Mutations at a minibinder interface with a HipA-like protein

The target was a HipA-like C-terminal domain-containing protein, possibly represented by a single domain. Its binding site combined helices, strands and loops, with hydrophobic side chains lying among charged and polar ones.

Target sequence: MPLVKFTSANLPLGHEEGLCEAVYLSLAERAGLQPPRWQLLPAPEASGARAWLAVERFDRVWRPEDVPGCIHLHSACGLLDADFRAPSLDYEDLIKASGQLCRGVNAAQLQFLRAVFNLFAVNQDDHSKNWAFLQSDGGDWQPAPFYDVTFSPGRFGEHSTAYAGFGKNPPLKAMQKLAAEAGFASWEQARQGIDRVLNALADFSATAKALGVSAETTRLIQQQLDQAYQQNIK

Starting minibinder, 77 residues: SPWDAEMERLIENYERAARRDGGLGPESVRALVELARLVIKYNSEKAYDKIFDRLNAEGDPRATEAFVLFVVRLAKQ

Predicted structure:
């Protein structure tokens, strides 16, 4: 059963939040980041929204409908306070865990490129609770679909998940560290992946217009994407 | 290998703790940390793989995920 997302005038994007998330899911798909399947549904006129977003669920074949992913780390670390810090997870942790759990560099590289997408797309509400993994019947692990991908500027420009210790505008060396931990053979190889993400994001305004996002909201978001592009590594 | 006997003892401790906790709980989580510490102590990819495969076969994916996260976090130290 798809998850239907409702909107309100009090959210950052108002009643266009579903349309904007659909744009972001489209761009993530073009970037090869494996978002879930989605569709836009007509919204009732009384709701004030033009459309509601439905996103295909990906956890029904696995387990109880609990939030998958990092919830185990929070519980586990609470039981072991003497030996571990209570963790605020970092993209470094996500990337390393993805490689180890999924037993391959492809998963780690995917998670690195998703972190790059969040950085340049101003998806700063990127909580570690949204990190999730799926296990097949044969016992193999893979990252869950890239969900909750939308324009979500954080307080003071800070991401909810840090980039090798940086909450915003990570320096080149931090991104190079993350890329090396993701198992890219070189920074040049990682940059090719980054370029694919940036090329997809360059289509934001055209995609937003095609999906019916207002010109005002399109300009608002595009300005923030332009600032992220100017402020971060290339 | 020098870690085989210790690994088997720690796996038995985990299995016992998990039965007592009814799955993942205070004692079984402590046992998973000890397994991760063994991996770090011997710096052994073989020990990691064996523990991973044993946990993964038991059918509680949370135990496997937790073990991996503990290894990742301990390795940062």
């Amino acid at each position: 059963m798809p998850l239907v997302k409702f909107t309100s005038a009090n959210l950052p994007l108002g009643h266009e939040e579903g349309l904007c998330e659909a744009v972001y899911l489209s761009l993530a798909e073009r970037a090869g980041l494996q978002p879930p399947r989605w569709q836009l549904l007509p919204a009732p006129e009384a709701s004030g929204a033009r459309a509601w977003l439905a996103v295909e669920r990906f956890d029904r074949v696995w387990r109880p409908e609990d939030v998958p992913g990092c919830i185990h780390l929070h519980s586990a670390c609470g039981l072991l306070d003497a030996d571990f810090r209570a963790p605020s997870l970092d993209y470094e942790d996500l990337i390393k865990a993805s490689g180890q759990l999924c037993r391959g560099v492809n998963a780690a590289q995917l998670q690195f490129l998703r972190a790059v997408f969040n950085l340049f797309a101003v998806n700063q509400d990127d909580h570690s609770k949204n990190w999730a993994f799926l296990q097949s019947d044969g016992g193999d692990w893979q990252p869950a679909p890239f969900y909750d991908v939308t324009f979500s500027p954080g307080r003071f420009g800070e991401h909810s998940t840090a980039y090798a210790g940086f909450g915003k505008n990570p320096p080149l060396k931090a991104m190079q560290k993350l890329a090396a931990e993701a198992g890219f053979a070189s920074w040049e190889q990682a940059r090719q992946g980054i370029d694919r993400v940036l090329n997809a994001l360059a289509d934001f305004s055209a995609t937003a217009k095609a999906l019916g996002v207002s010109a005002e909201t399109t300009r608002l978001i595009q300005q923030q994407l332009d600032q992220a592009y100017q402020q971060n590594i290339k | 290998s020098p870690w085989d006997a210790e690994m088997e003892r720690l796996i038995e401790n985990y299995e016992r703790a998990a039965r007592r906790d009814g799955g993942l709980g205070p004692e079984s989580v402590r046992a998973l940390v000890e397994l991760a510490r063994l991996v770090i102590k011997y710096n052994s990819e073989k020990a990691y793989d064996k523990i991973f495969d044993r946990l993964n076969a038991e059918g509680d994916p949370r135990a496997t995920e937790a073990f991996v996260l503990f290894v990742v976090r301990l390795a940062k130290q």

All structures and outcomes described here were computed predictions, and no affinity was measured.

The first design combined Arg37 to Lys in binder helix 2 with Val72 to Trp and Arg73 to Asn in helix 4. The arginines had formed salt bridges with target Asp83 and Asp93, respectively, while Val72 lay against target Lys96 and Ala97. The modelled interface deteriorated sharply, and the starting design remained the current lead. No reliable binding arrangement emerged, possibly because of tryptophan's bulk or the lost charge at position 73.

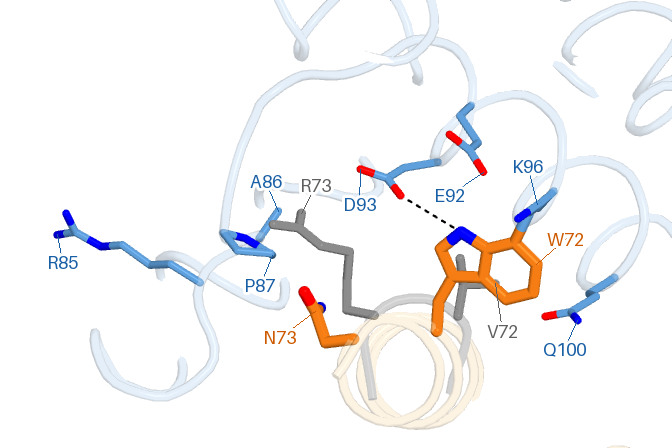
Val72 to Trp and Arg73 to Asn, with old side chains gray, new ones orange, and target residues including Asp93 and Lys96 blue. Dashes in these pictures mark polar contacts in a single prediction; the discussion ignores those that don't recur across predictions.

Arg16 to Ala in helix 1 and Ile40 to Val in helix 2 shortened two residues that had no persistent target contact. The pair was computed to be favorable and was carried forward. Neither replacement engaged the target, and binder Val29 lost its contact with target Leu80, so the contacts did not explain the gain.

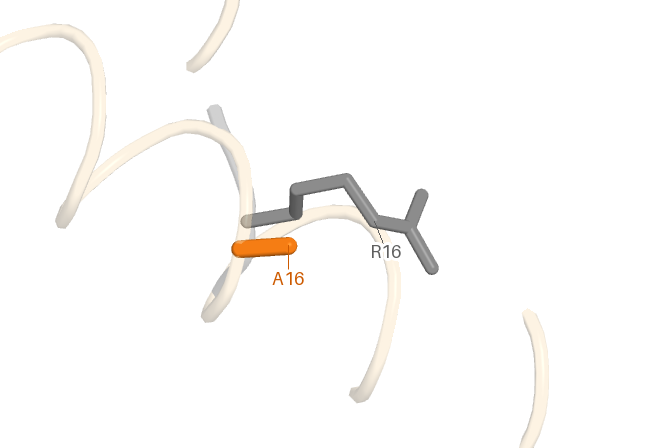
Arg16 to Ala, with no target residue near enough to be drawn.

Leu69 to Lys, Arg73 to Gln and Leu74 to Lys all altered helix 4. Leu69 had touched target Leu73 and Ala76, the other two had met target Phe84, and Arg73 had also paired with target Asp93. The modelled interface deteriorated. Lys69 now touched target Trp131, and both Phe84 contacts persisted, but the salt bridge was gone. That loss, or charge at formerly hydrophobic positions, may have outweighed new packing by binder Val29 and Lys76.

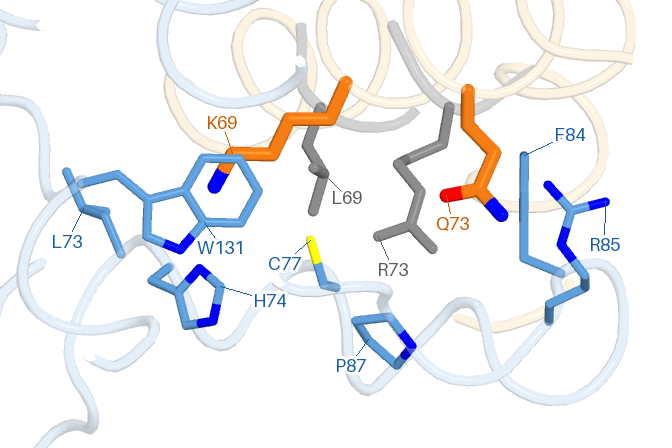
Arg73 to Gln and Leu69 to Lys near target Leu73, Phe84 and Trp131.

Arg62 to Pro replaced a helix 4 residue that only grazed target Ile71. This mutation was computed to be unfavorable. Proline made no lasting target contact and, lacking a backbone amide hydrogen, may have disturbed the helix beside binder Pro61.

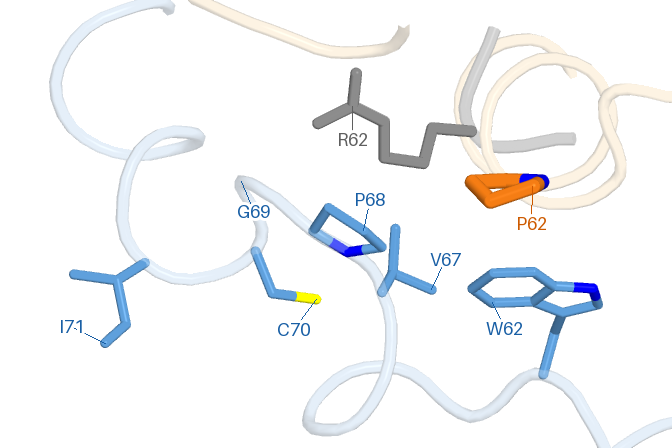
Arg62 to Pro near target Val67, Cys70 and Ile71.

Asp49 to Arg and Asp53 to Glu in helix 3 accompanied Arg73 to Val. Both aspartates had formed salt bridges with target Arg103, while Arg73 contacted target Phe84 and Asp93. A large deterioration of the modelled interface followed. The binder could not be placed with confidence, plausibly because Arg49 would face a like charge and valine could not pair with target Asp93.

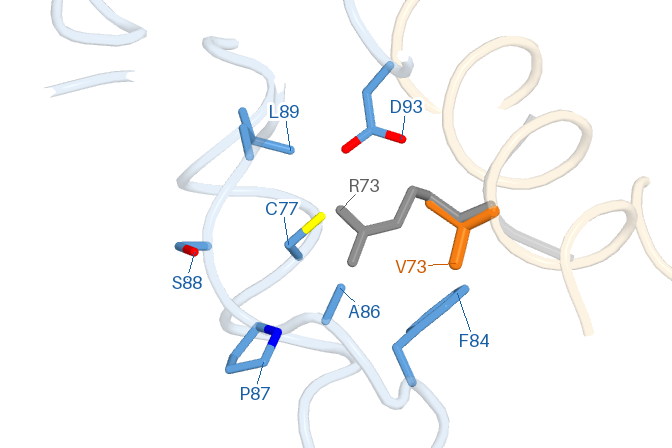
Arg73 to Val, superimposed on the earlier design's pose, with target Phe84, Leu89 and Asp93.

Val72 to Leu added one carbon to the side chain resting on target Lys96 and Ala97. The change was computed to be strongly unfavorable, and no dependable complex was predicted. Together with the earlier design containing tryptophan here, this suggested little room for anything larger than valine.

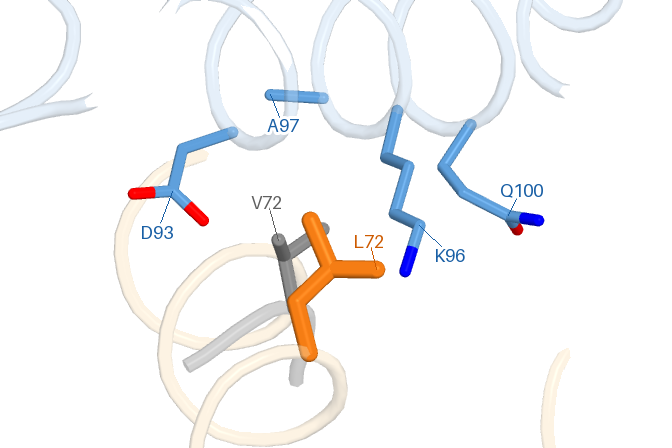
Val72 to Leu beside target Asp93, Lys96, Ala97 and Gln100.

Asp53 to Tyr, Arg62 to Tyr and Leu69 to Phe introduced aromatic rings. Asp53 had paired with target Arg103, Arg62 had brushed target Ile71, and Leu69 had contacted target Leu73 and Ala76. The modelled interface deteriorated severely, leaving the binder's placement uncertain. Crowding and a lost salt bridge were both possible causes.

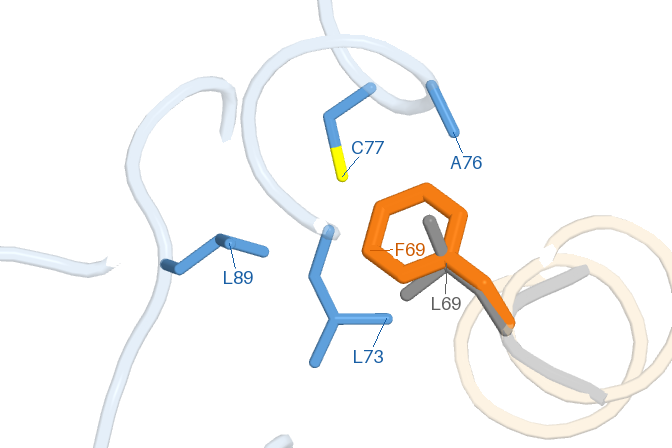
Leu69 to Phe, overlaid on the earlier design's pose, with target Leu73, Ala76, Cys77 and Leu89.

Phe52 to Tyr added a hydroxyl to the helix 3 ring lying against target Leu101 and Arg103. The modelled interface improved, and this design became the current lead. Tyrosine preserved that packing and formed a hydrogen bond to the backbone of target Leu101, the likely source of the gain.

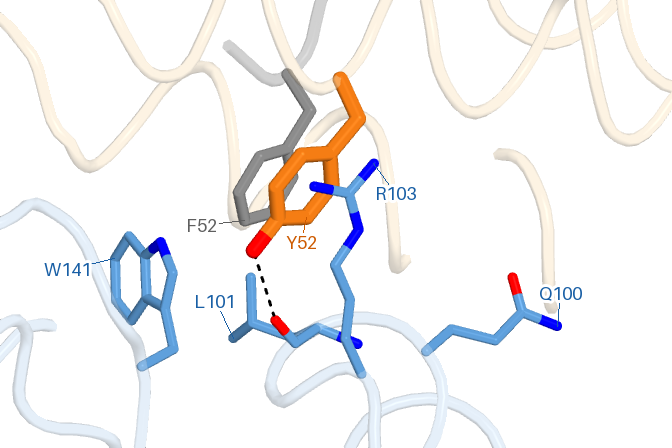
Phe52 to Tyr with target Gln100, Leu101, Arg103 and Trp141.

In helix 4, Thr64 to Val was paired with Val71 to Asn. Thr64 had touched target Trp141, whereas Val71 had no consistent partner. The modelled interface was essentially unchanged, and neither mutation was kept. Val64 still met target Trp141, and Asn71 hydrogen-bonded to target Gln100, perhaps only repaying the cost of removing water from the amides.

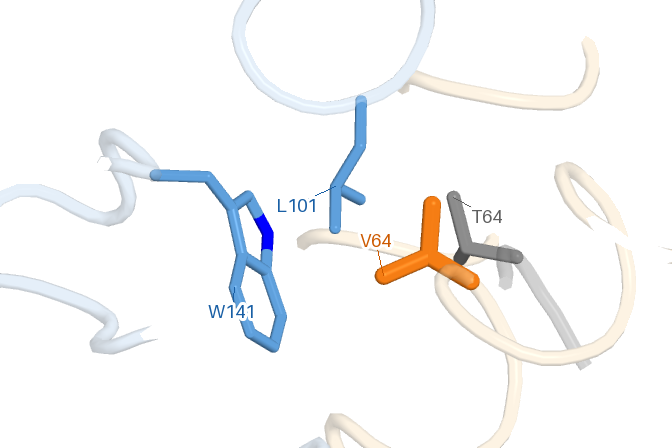
Thr64 to Val beside target Leu101 and Trp141.

Asn56 to Gln lengthened a helix 3 residue that hydrogen-bonded to target Gln135, Trp141 and the backbone of Gly139. The substitution was computed to be unfavorable. Those bonds survived, but binder Thr64 lost contact with target Trp141, suggesting that the longer amide displaced neighboring packing.

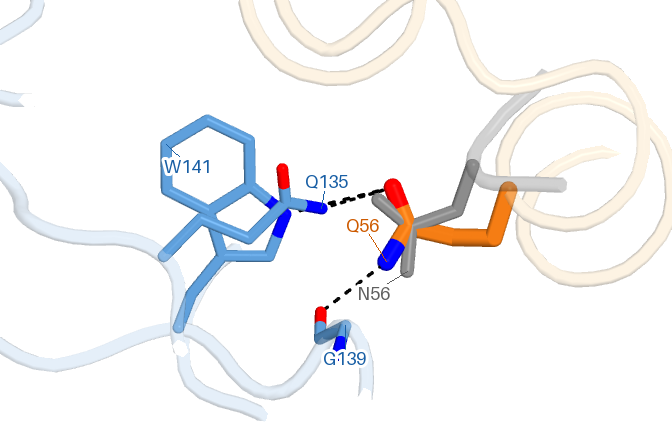
Asn56 to Gln with target Gln135, Gly139 and Trp141.

Val29 to Trp and Val33 to Trp in helix 2 came with Tyr52 to Thr. Val29 had rested on target Leu79, Val33 had skimmed target Leu80, and Tyr52 had engaged target Leu101 and Arg103. The modelled interface deteriorated greatly, with no credible docking arrangement. The tryptophans may have been too large, and threonine was probably too short to replace the ring.

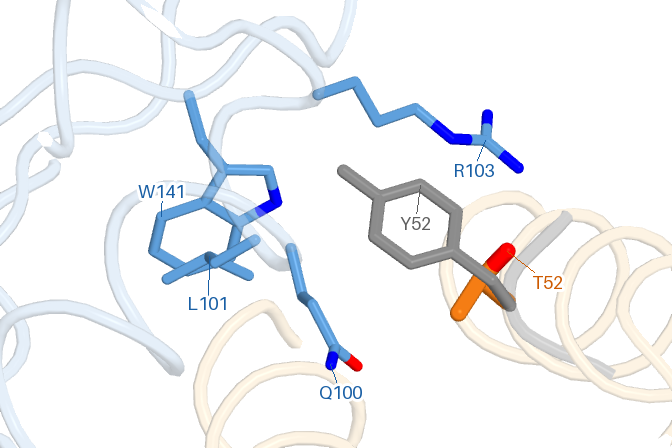
Tyr52 to Thr, placed on the earlier design's pose, near target Leu101 and Arg103.

Leu69 to Ser and Arg73 to Met came next. In the current lead, Leu69 touched target Leu73, Ala76 and Cys77, and Arg73 lay against target Asp93. The combination was computed to be highly unfavorable. No reliable complex was obtained, possibly because serine offered little hydrophobic surface and methionine no complementary charge.

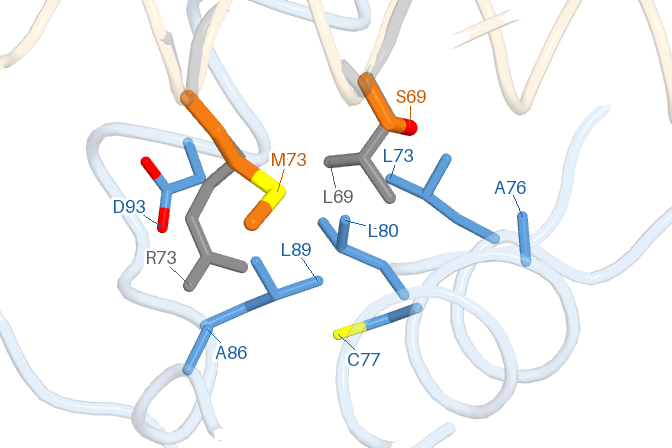
Arg73 to Met and Leu69 to Ser, overlaid on the earlier design's pose, with target Leu73, Cys77 and Asp93.

Another design joined Tyr48 to Arg, Glu65 to Met and Gln77 to Glu. Tyr48 in helix 3 had hydrogen-bonded to the backbone of target Gln100. Glu65 in helix 4 had touched target Ile71 and Leu73, bonding to the latter's backbone, while terminal Gln77 had no stable partner. The modelled interface improved markedly, and all three mutations entered the current lead. Met65 nestled among target Ile71, His72, Leu73, Leu101, Phe133 and Trp141. Arg48 lay against target Gln100, Glu77 stayed unengaged, and the backbone of binder Asp49 gained a hydrogen bond to target Arg103. Replacing a carboxylate with a flexible nonpolar side chain in a largely hydrophobic pocket was a plausible explanation, although no design isolated it.

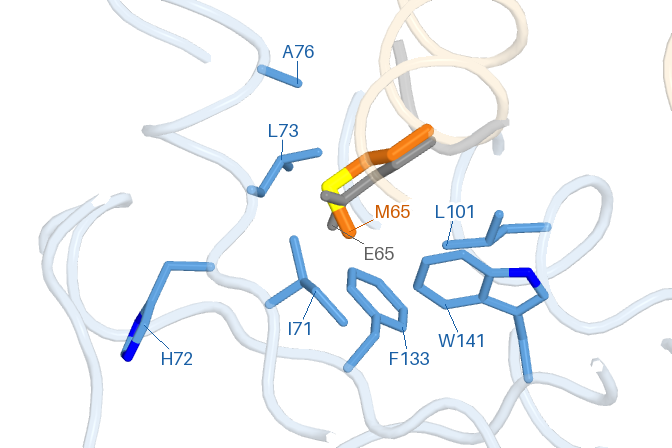
Glu65 to Met among target Ile71, Leu73, Leu101, Phe133 and Trp141.

Asp49 to Glu extended a residue that held target Arg103 through a salt bridge and a backbone hydrogen bond. The mutation was computed to be roughly neutral and was not adopted. The hydrogen bond disappeared, as did the contact between binder Leu74 and target Phe84, but the salt bridge remained, suggesting that charge mattered more than length.

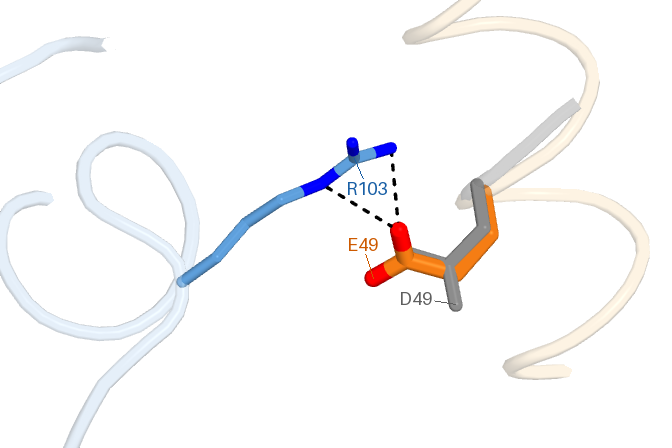
Asp49 to Glu beside target Arg103.

Phe70 to Tyr modified a helix 4 ring that touched target Leu80. The modelled interface held about level, so the current lead stood. Tyr70 met target Phe84 instead, and binder Arg62 and Met65 gained contacts, while binder Val29, Pro61 and Met65 lost others. These shifts may have offset one another.

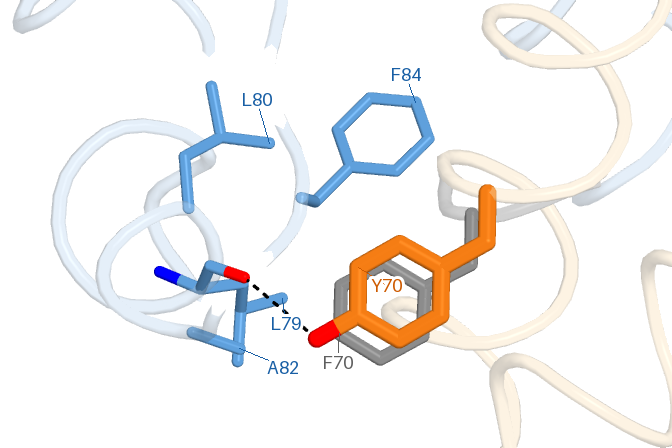
Phe70 to Tyr with target Leu79, Leu80, Ala82 and Phe84.

Val33 to Ile, Arg62 to Phe and Arg73 to Gln were made together. Val33 had touched target Phe84, and Arg62 had lightly contacted target Ile71 and Ser75. Arg73 had lain along target Phe84, Leu89 and Asp93, with a salt bridge to Asp93 and a hydrogen bond to the Pro87 backbone. The modelled interface deteriorated. Ile33 kept its partner and Phe62 settled against target Ile71 and Ser75, but Gln73 made only a hydrogen bond to target Asp93. Losing the arginine's network probably outweighed the added packing.

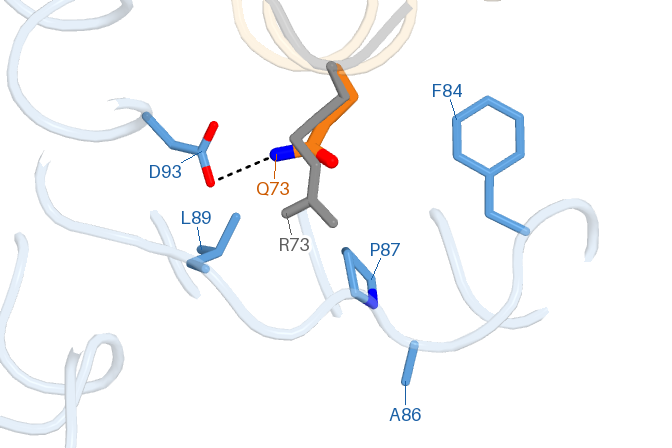
Arg73 to Gln near target Phe84, Pro87, Leu89 and Asp93.

The best design overall carried Arg16 to Ala, Ile40 to Val, Tyr48 to Arg, Phe52 to Tyr, Glu65 to Met and Gln77 to Glu. Its modelled interface was confidently predicted and greatly improved over the start.

Final sequence: SPWDAEMERLIENYEAAARRDGGLGPESVRALVELARLVVKYNSEKARDKIYDRLNAEGDPRATMAFVLFVVRLAKE

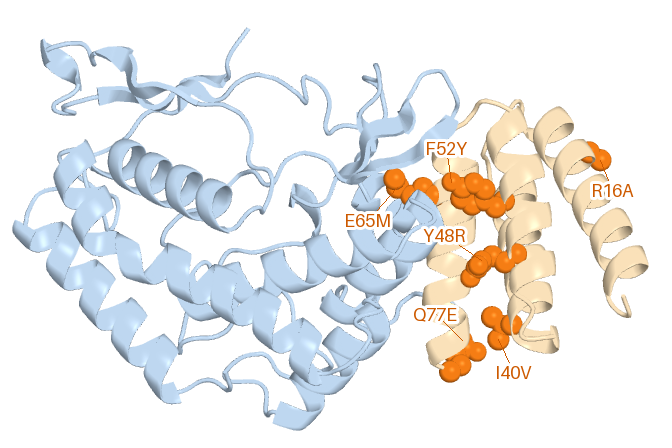
The whole final complex, with the target pale blue, the binder pale orange and side chains that differ from the start as orange spheres.

The predictions favored an interface carried mainly by binder helices 3 and 4. Helix 4 supplied nonpolar packing: Met65 in the pocket around target Leu73, Phe133 and Trp141, supported by Val68, Leu69 and a compact Val72. Its basic Arg73 and Lys76 complemented target Asp93. On helix 3, the preferred arrangement placed acids at 49 and 53 opposite target Arg103, a hydrogen-bonding tyrosine at 52 and the short amide of asparagine at 56. Binder Val29, Val33, Phe70 and Leu74 covered the target's hydrophobic Leu79, Leu80 and Phe84.

In the models, single mutations argued against enlarging Val72, lengthening Asn56 or placing proline at 62. Every design that replaced Leu69 or Arg73, reversed the charge at 49, or put tryptophan at 29 and 33 was also computed to be unfavorable, although those changes were only tested alongside others.